The starting design was a nanobody (VHH) modelled against a DUF6950 domain-containing protein from Methylobacterium.

Target sequence: MRSPPPDTAVLLVDHLRAGSRTPFAWGTCDCALWAADWVKARCGIDPAGGLRGRYRTAIGAGRHIRRLGGFVAQVRGLMASAGFAETREPAIGDVAVVDTPVGPALAIRTRTGWAAKAERGVICAPFPVLAAWSLA

Starting nanobody: QVQLQESGGGLVQPGGSLRLSCAASGSSISLYVMGWYRQAPGKQRELVAAIRTSGRTGYADSVKGRFTISRDNAKNTVYLQMNSLKPEDTAVYYCTATDIEENKQYWGQGTQVTVSS

Backbone model:
């Protein structure tokens, strides 16, 4: 159950490289959508489909967050609606909302920590987990 | 577009079993992420089980191993088999259908499950 599918590590390396090369952009590749792209790629279902292209600025992103009762609550709603259950034991390649120095982000579980999209590439550290989901 | 009607709730002793059914009309369940949520008095609604359009399933940690979601596309019906029931499973259970592309979620009226000695 906790073991990821065999191809997860290879695909995750590619996604990390893409995130490092892709400029941060609200509404296309940001602290939520970079990891949501991973969910879509791995599972064939986009939990963030209603948000892509719906905002282009931090202020626009903030409006969506306030409407949905905060970032953790927003992600909980989106992941549940897309059919992903919360877990206390995330495996490599699963996703979580984590607490980073610049705010909460949706991150991808790596071997050593959590990878999140930031303005200057992808940051990876053992960030505190606020909520996590199994992609199995 | 889709209408959902739950059935199969009731009173059961701890350790017992129930099977919930969710009959859908107006659209095929194969087009939706189908889910079961529950809400106990004074608590927030929580996702219990879901079956995604691919057929893959997800379960809350609290019910994993005890509950099974399944679907029968020919009968346009989703099921939740609940085994080894505990008093903390007492809640109103809601069937949902989620259209990911349209960002719309449809809810049934709910069915009461009570686990008590």
């Amino acid at each position: 159950m906790r073991s990821p599918p065999p191809d997860t590590a290879v695909l995750l390396v590619d996604h990390l490289r893409a995130g490092s090369r892709t400029p941060f952009a609200w509404g296309t590749c940001d602290c939520a959508l970079w990891a949501a792209d991973w969910v879509k790629a791995r599972c064939g279902i986009d939990p963030a489909g209603g948000l892509r292209g719906r905002y282009r600025t931090a202020i626009g992103a903030g409006r969506h967050i306030r409407r949905l009762g905060g970032f953790v609550a927003q992600v909980r709603g989106l992941m549940a609606s897309a059919g992903f259950a919360e877990t206390r034991e995330p495996a490599i390649g699963d996703v979580a909302v984590v607490d980073t120095p610049v705010g909460p982000a949706l991150a991808i579980r790596t071997r050593t920590g959590w990878a999140a999209k930031a303005e200057r590439g992808v940051i990876c550290a053992p960030f505190p987990v606020l909520a996590a989901w199994s992609l199995a | 577009q889709v209408q959902l009607q739950e059935s199969g709730g009731g009173l059961v002793q701890p350790g017992g079993s129930l099977r919930l059914s969710c009959a859908a009309s107006g659209s095929s369940i194969s087009l939706y992420v189908m889910g079961w949520y529950r809400q106990a008095p004074g608590k927030q609604r929580e996702l219990v089980a879901a079956i995604r359009t691919s057929g893959r399933t997800g379960y809350a940690d609290s019910v994993k191993g005890r509950f099974t979601i399944s679907r029968d596309n020919a009968k346009n019906t989703v099921y939740l088999q609940m085994n080894s029931l505990k008093p903390e499973d007492t809640a109103v259970y809601y069937c949902t259908a989620t259209d990911i592309e349209e960002n719309k979620q449809y809810w049934g009226q709910g069915t009461q499950v009570t686990v008590s000695s």

All structures and binding changes here were computed predictions, not measurements. Numbering runs sequentially along each chain, without an antibody scheme.

The nanobody sat on a target helix ending in Ala80, Ser81 and Ala82, and on the loop after it. Its framework residues Tyr37 and Leu47 covered Ala80, Val33 in CDR1 met Ala82, and in CDR3, Thr98 engaged Ser81 while Ile100 lay against Ile45 and Ala82. Along the target loop, Ala50 and Arg52 of CDR2 met Gly83, and framework Asp61 rested on Thr87 and hydrogen-bonded to the Arg88 backbone. This design was the first reference, the running best on which each step was built.

Step 1 made Gln105→Tyr in CDR3, where the glutamine only grazed target Ser81. The variant scored far below the reference. It had no reliable pose, and the glutamine's faint contact did not explain so large a loss.

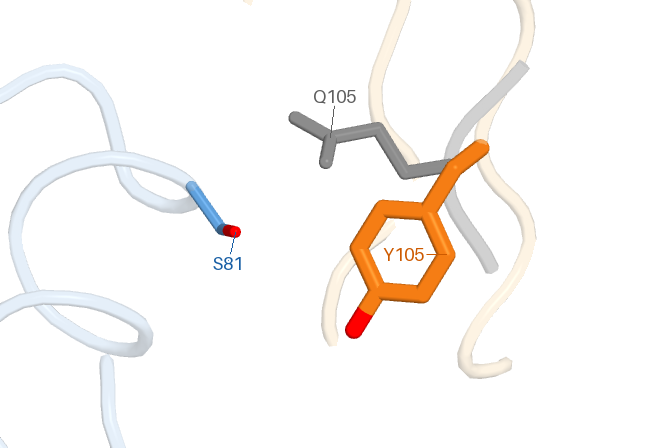
Gln105→Tyr beside target Ser81, with the old side chain gray, the new one orange and target residues blue. Here and below, any dashes link polar atoms that lie close in one sampled model; some don't hold up in repeat predictions, and the text doesn't count them.

Step 2 paired Val33→Ile, at the contact with target Ala82, with Gln105→Ser, beside target Ser81. Together they were predicted to impair binding. Ile33 reached target Ile45 as well as Ala82, and binder Tyr37 gained a hydrogen bond to the Ala80 backbone, while Ser105 held no steady contact. Added contacts did not ensure improvement, and neither mutation could be blamed alone.

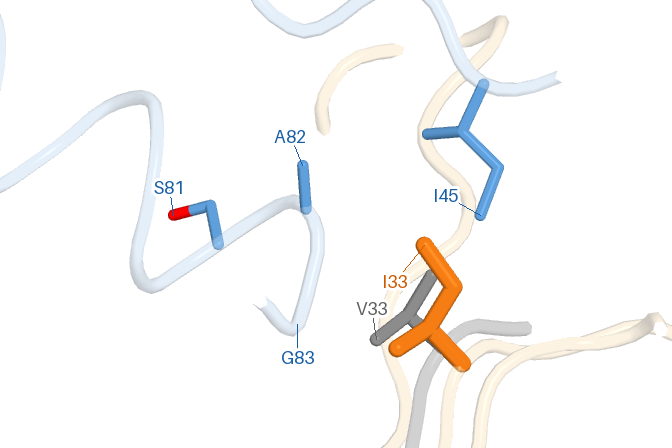
Val33→Ile with target Ile45, Ser81, Ala82 and Gly83.

Step 3 introduced Asn103→Tyr in CDR3, where the asparagine brushed target Gly50. It scored below the reference. The tyrosine lay on target Gly49 and Gly50 and hydrogen-bonded to the Asp46 backbone, but the nanobody shifted, so accommodating the ring may have compromised the fit elsewhere.

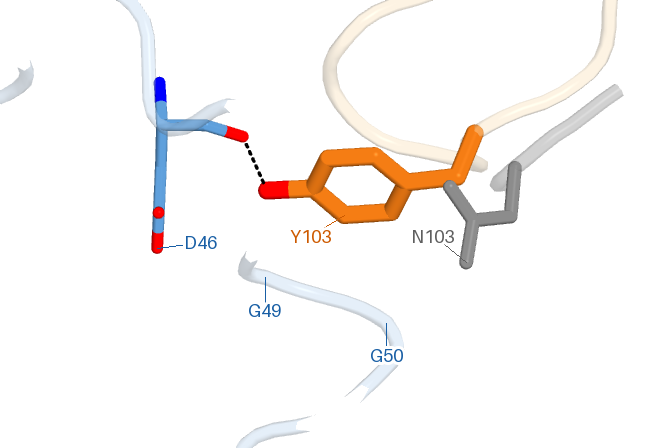
Asn103→Tyr with target Asp46, Gly49 and Gly50.

Step 4 combined Val33→Tyr, against target Ala82, with Arg56→Met in CDR2, where the arginine skimmed target Ala136. Predicted binding was severely impaired, and no dependable pose emerged. A ring may have been too large for position 33, though losing the arginine could also have mattered.

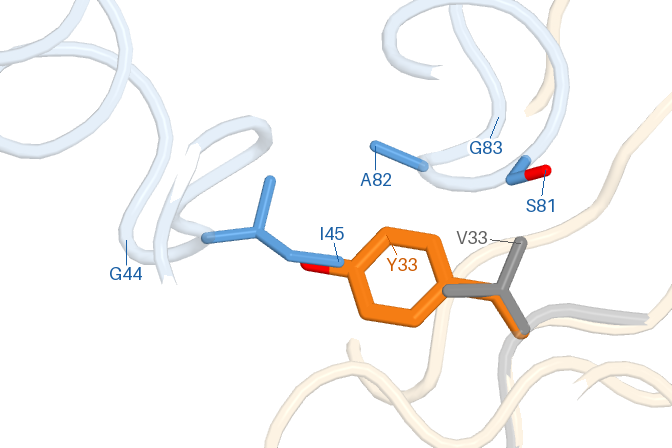
Val33→Tyr, overlaid on the reference pose, near target Ile45 and Ala82.

Step 5 tried Gln105→Leu at the light contact with target Ser81. This scored far below the reference and could not be placed confidently. Both leucine and tyrosine are more hydrophobic than glutamine, so the position may have needed its polar amide, perhaps to support the loop.

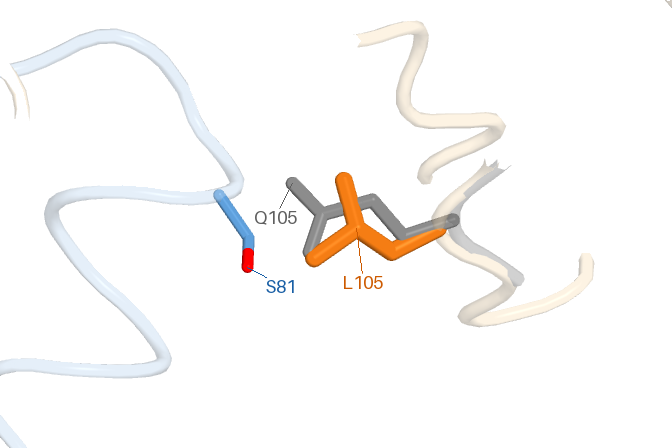
Gln105→Leu beside target Ser81.

Step 6 joined Ile100→Met, against target Ile45 and Ala82, with Asn103→Tyr, at the edge of target Gly50. The pair scored above the reference and replaced it. Met100 kept the isoleucine's partners, while Tyr103 again covered Gly49 and Gly50 and bonded to the Asp46 backbone. Only methionine distinguished this variant from step 3. Its flexible, unbranched chain may have let the ring settle on the glycines, whose lack of side chains leaves the backbone accessible. Methionine was never tested without the tyrosine.

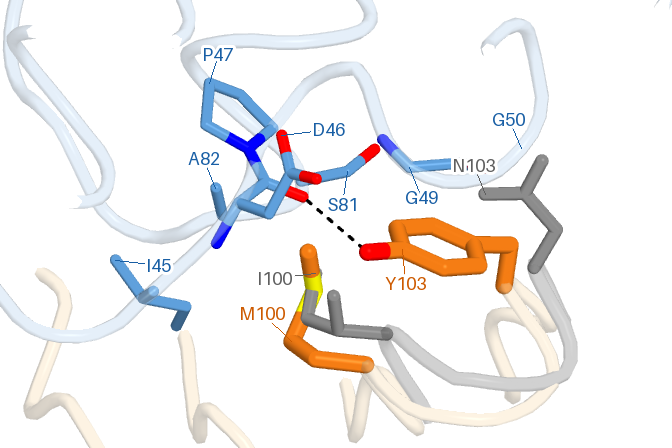
Ile100→Met and Asn103→Tyr with target Ile45, Asp46, Gly49, Gly50 and Ala82.

Step 7 made Arg52→Phe in CDR2. The arginine had lain against target Gly83 and Phe84 and hydrogen-bonded to the backbones of Gly83 and Ala136. The mutation was predicted to impair binding greatly. No reliable pose remained, plausibly because phenylalanine cannot donate those hydrogen bonds.

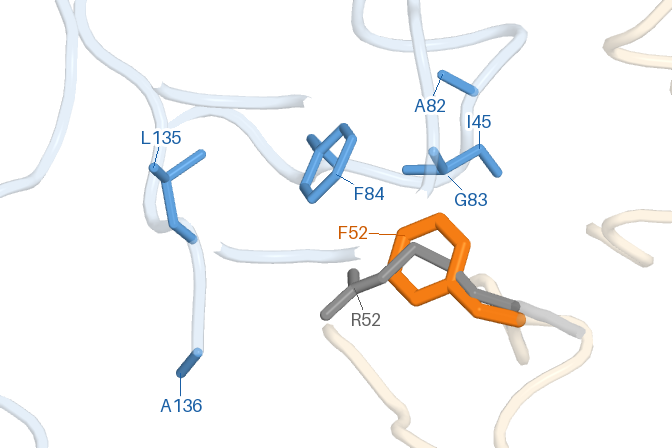
Arg52→Phe, overlaid on the reference pose, near target Gly83, Phe84 and Ala136.

In step 8, Tyr103→Lys replaced the ring that contacted target Asp46, Gly49 and Gly50. The result scored far below the reference, with its placement uncertain. A flexible, charged chain was probably a poor substitute for a flat face against the glycines.

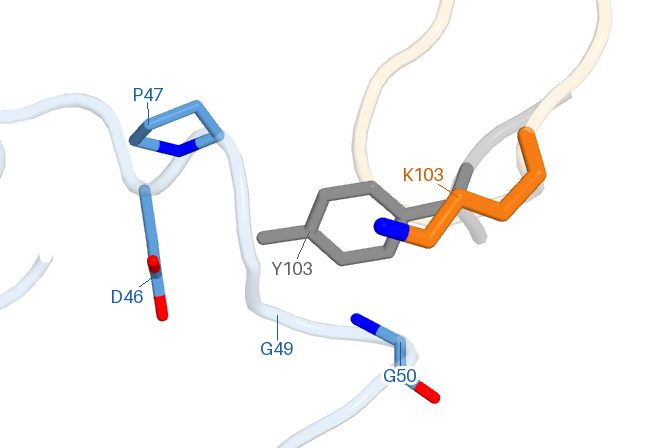
Tyr103→Lys with target Asp46, Pro47, Gly49 and Gly50.

Step 9 tested Tyr103→Arg at the same glycine patch. Predicted binding was sharply impaired, and the pose was unresolved. Arginine has a planar end and can donate hydrogen bonds, so the site seemed to prefer an uncharged side chain.

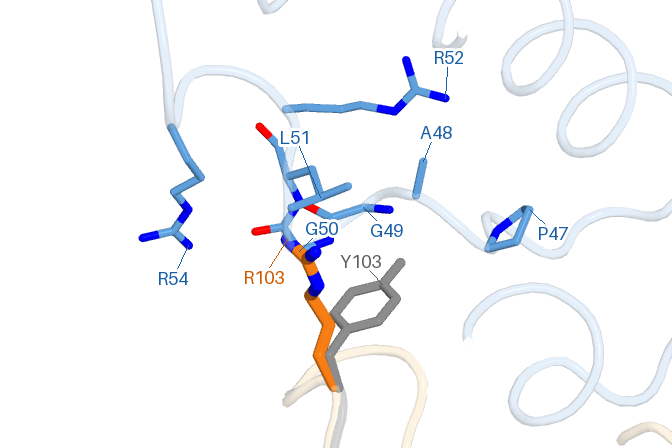
Tyr103→Arg, overlaid on the reference pose, near target Pro47, Gly49 and Gly50.

Step 10 made Val33→Asn where the valine rested on target Ala82. It scored far below the reference and gave no trustworthy pose. A polar amide likely suited the alanine's methyl group poorly, since shedding water is costly without a hydrogen-bond partner.

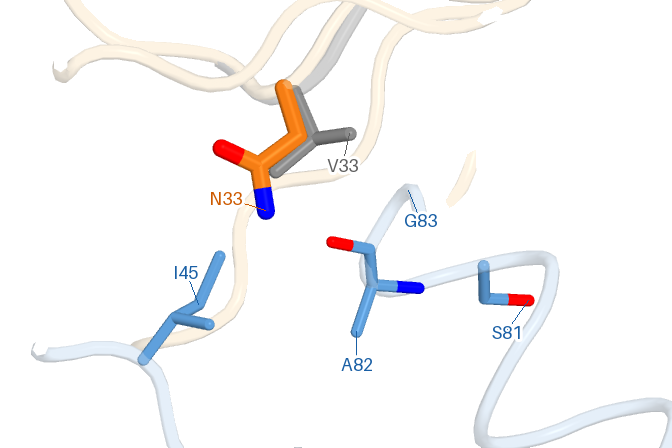
Val33→Asn, overlaid on the reference pose, near target Ile45 and Ala82.

Step 11 introduced Gly58→Ser in CDR2, where the glycine scarcely reached target Ala85. The mutation was predicted to improve binding and was carried forward. Ser58 hydrogen-bonded to the Ala85 backbone, binder Leu47 now also touched Ala85, and binder Asp61 gained a hydrogen bond to target Thr87. One small polar side chain appeared to seat the neighbouring framework more closely along the target loop.

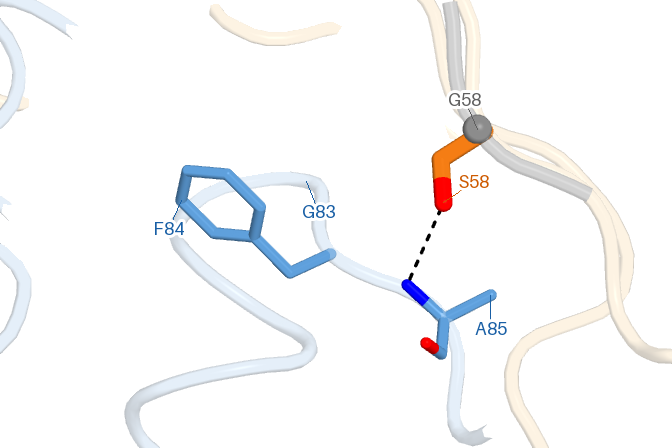
Gly58→Ser with target Gly83, Phe84 and Ala85.

Step 12 tried Arg52→Gln. In the current reference, the arginine touched target Ile45, Gly83 and Phe84 and retained its backbone bonds to Gly83 and Ala136. The variant scored far below it. The nanobody moved, leaving Gln52 in glancing contact with target Val102. Glutamine can donate hydrogen bonds, but this shorter, neutral side chain probably could not bridge the same target segments.

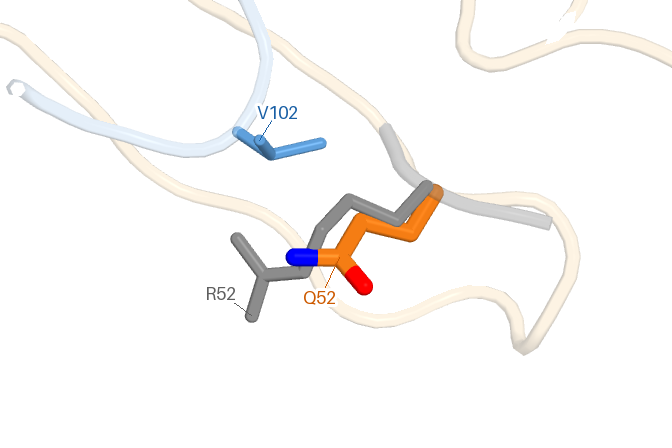
Arg52→Gln near target Val102, with the earlier binder overlaid on the variant's pose.

Step 13 made Tyr59→Lys in CDR2, where the tyrosine lightly touched target Ala85 and Glu86. It scored about level with the reference and was not kept. Lys59 merely brushed Ala85, consistent with a side chain that contributed little directly to the interface.

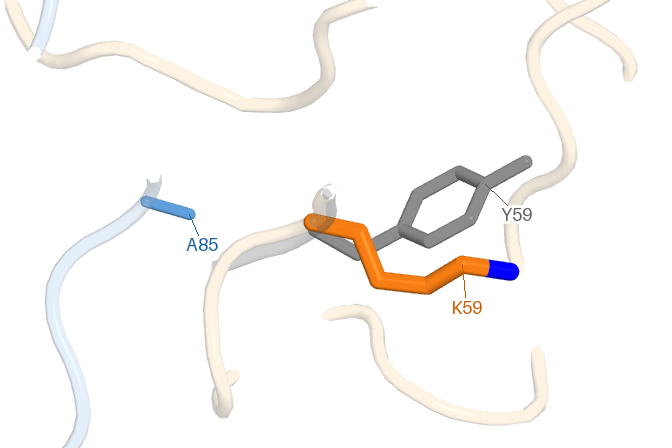
Tyr59→Lys beside target Ala85.

In step 14, Val33→Ser changed the side chain facing target Ala82. Modelled binding was heavily impaired, with no convincing pose. Serine is smaller and more polar than valine, and together with asparagine it suggested that this contact needed nonpolar surface.

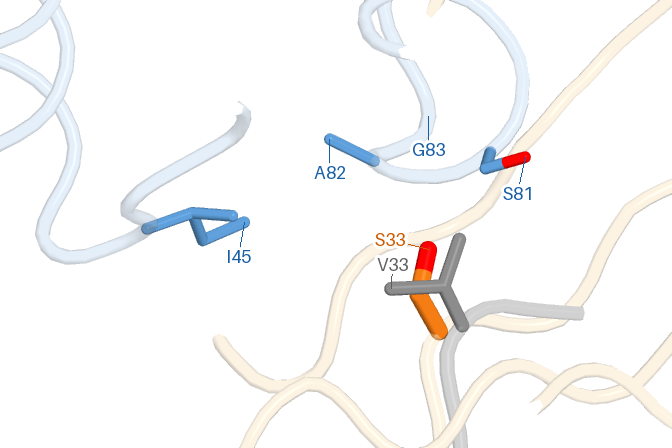
Val33→Ser with target Ile45, Ser81, Ala82 and Gly83.

Step 15 combined Ser58→Gly, at the hydrogen bond to target Ala85, with Tyr59→Ile, at the faint contacts with Ala85 and Glu86. The pair scored far below the reference and lacked a reliable pose. Reversing the serine's gain presumably contributed. However, Gly58 had supported a pose alongside Tyr59, so the branched isoleucine may also have disturbed this stretch.

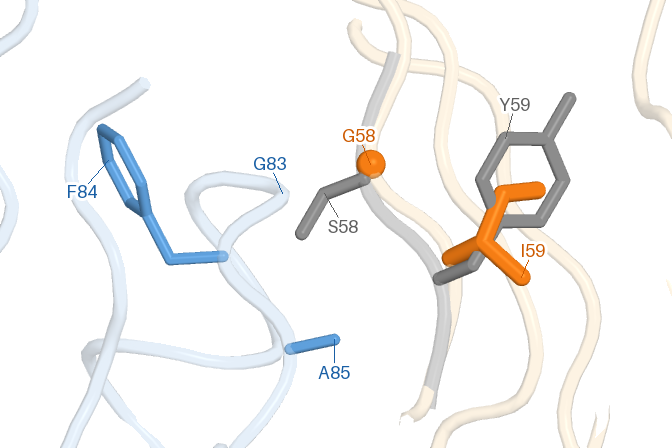
Ser58→Gly and Tyr59→Ile, overlaid on the reference pose, near target Gly83, Phe84 and Ala85.

Step 16 paired Arg52→Lys, at the bridge between target Gly83 and Ala136, with Tyr103→Phe, at target Asp46, Gly49 and Gly50. These mutations were predicted to impair binding severely, and the complex could not be modelled with confidence. Lysine kept the charge but lacked arginine's spread of hydrogen-bond donors, while phenylalanine kept the ring but lacked the hydroxyl. Either loss, or both, could have been responsible.

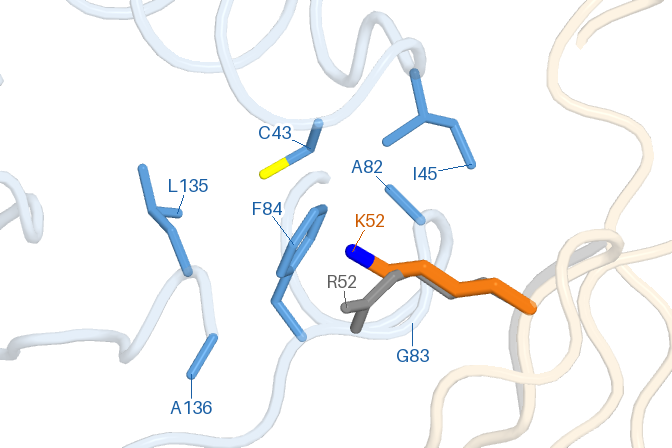
Arg52→Lys, overlaid on the reference pose, near target Gly83, Phe84 and Ala136.

Step 17 made Thr98→Ser in CDR3, where the threonine sat against target Ser81 and hydrogen-bonded to its backbone. The variant scored above the reference and took its place. Ser98 preserved both interactions, so the contacts did not explain the gain. Removing a methyl group may have eased local crowding.

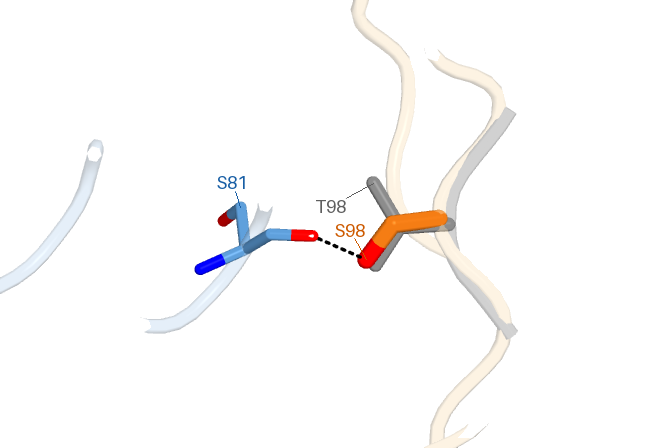
Thr98→Ser beside target Ser81.

The best design carried Gly58→Ser, Thr98→Ser, Ile100→Met and Asn103→Tyr. It scored far above the starting nanobody, and its interface was predicted with confidence.

Final nanobody: QVQLQESGGGLVQPGGSLRLSCAASGSSISLYVMGWYRQAPGKQRELVAAIRTSGRTSYADSVKGRFTISRDNAKNTVYLQMNSLKPEDTAVYYCTASDMEEYKQYWGQGTQVTVSS

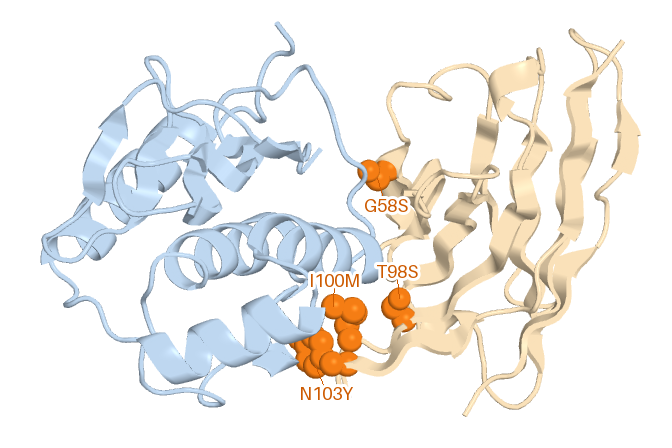
The final complex, with the target pale blue, the binder pale orange and the side chains changed from the start as orange spheres.

Overall, the predictions favored a binder that hydrogen-bonded to this target's exposed backbone and fitted closely around its alanines and glycines. The polar contacts came from a long arginine at 52 bridging target Gly83 and Ala136, small serines at 58 and 98 meeting Ala85 and Ser81, and Asp61 beside Thr87 and Arg88. For packing, they favored a compact, nonpolar valine at 33 on target Ala82, and a flexible methionine at 100 on Ile45 and Ala82, paired with a tyrosine at 103 that covered the glycines and bonded to Asp46. Binder Tyr37, Leu47 and Ala50 completed the surface but, like Asp61, were never varied.

The predictions disfavored replacing binder Arg52, putting polar residues at 33 or positive ones at 103, and adding Tyr103 while keeping Ile100. They also disfavored bulky hydrophobic replacements for Gln105, even though that residue hardly touched the target.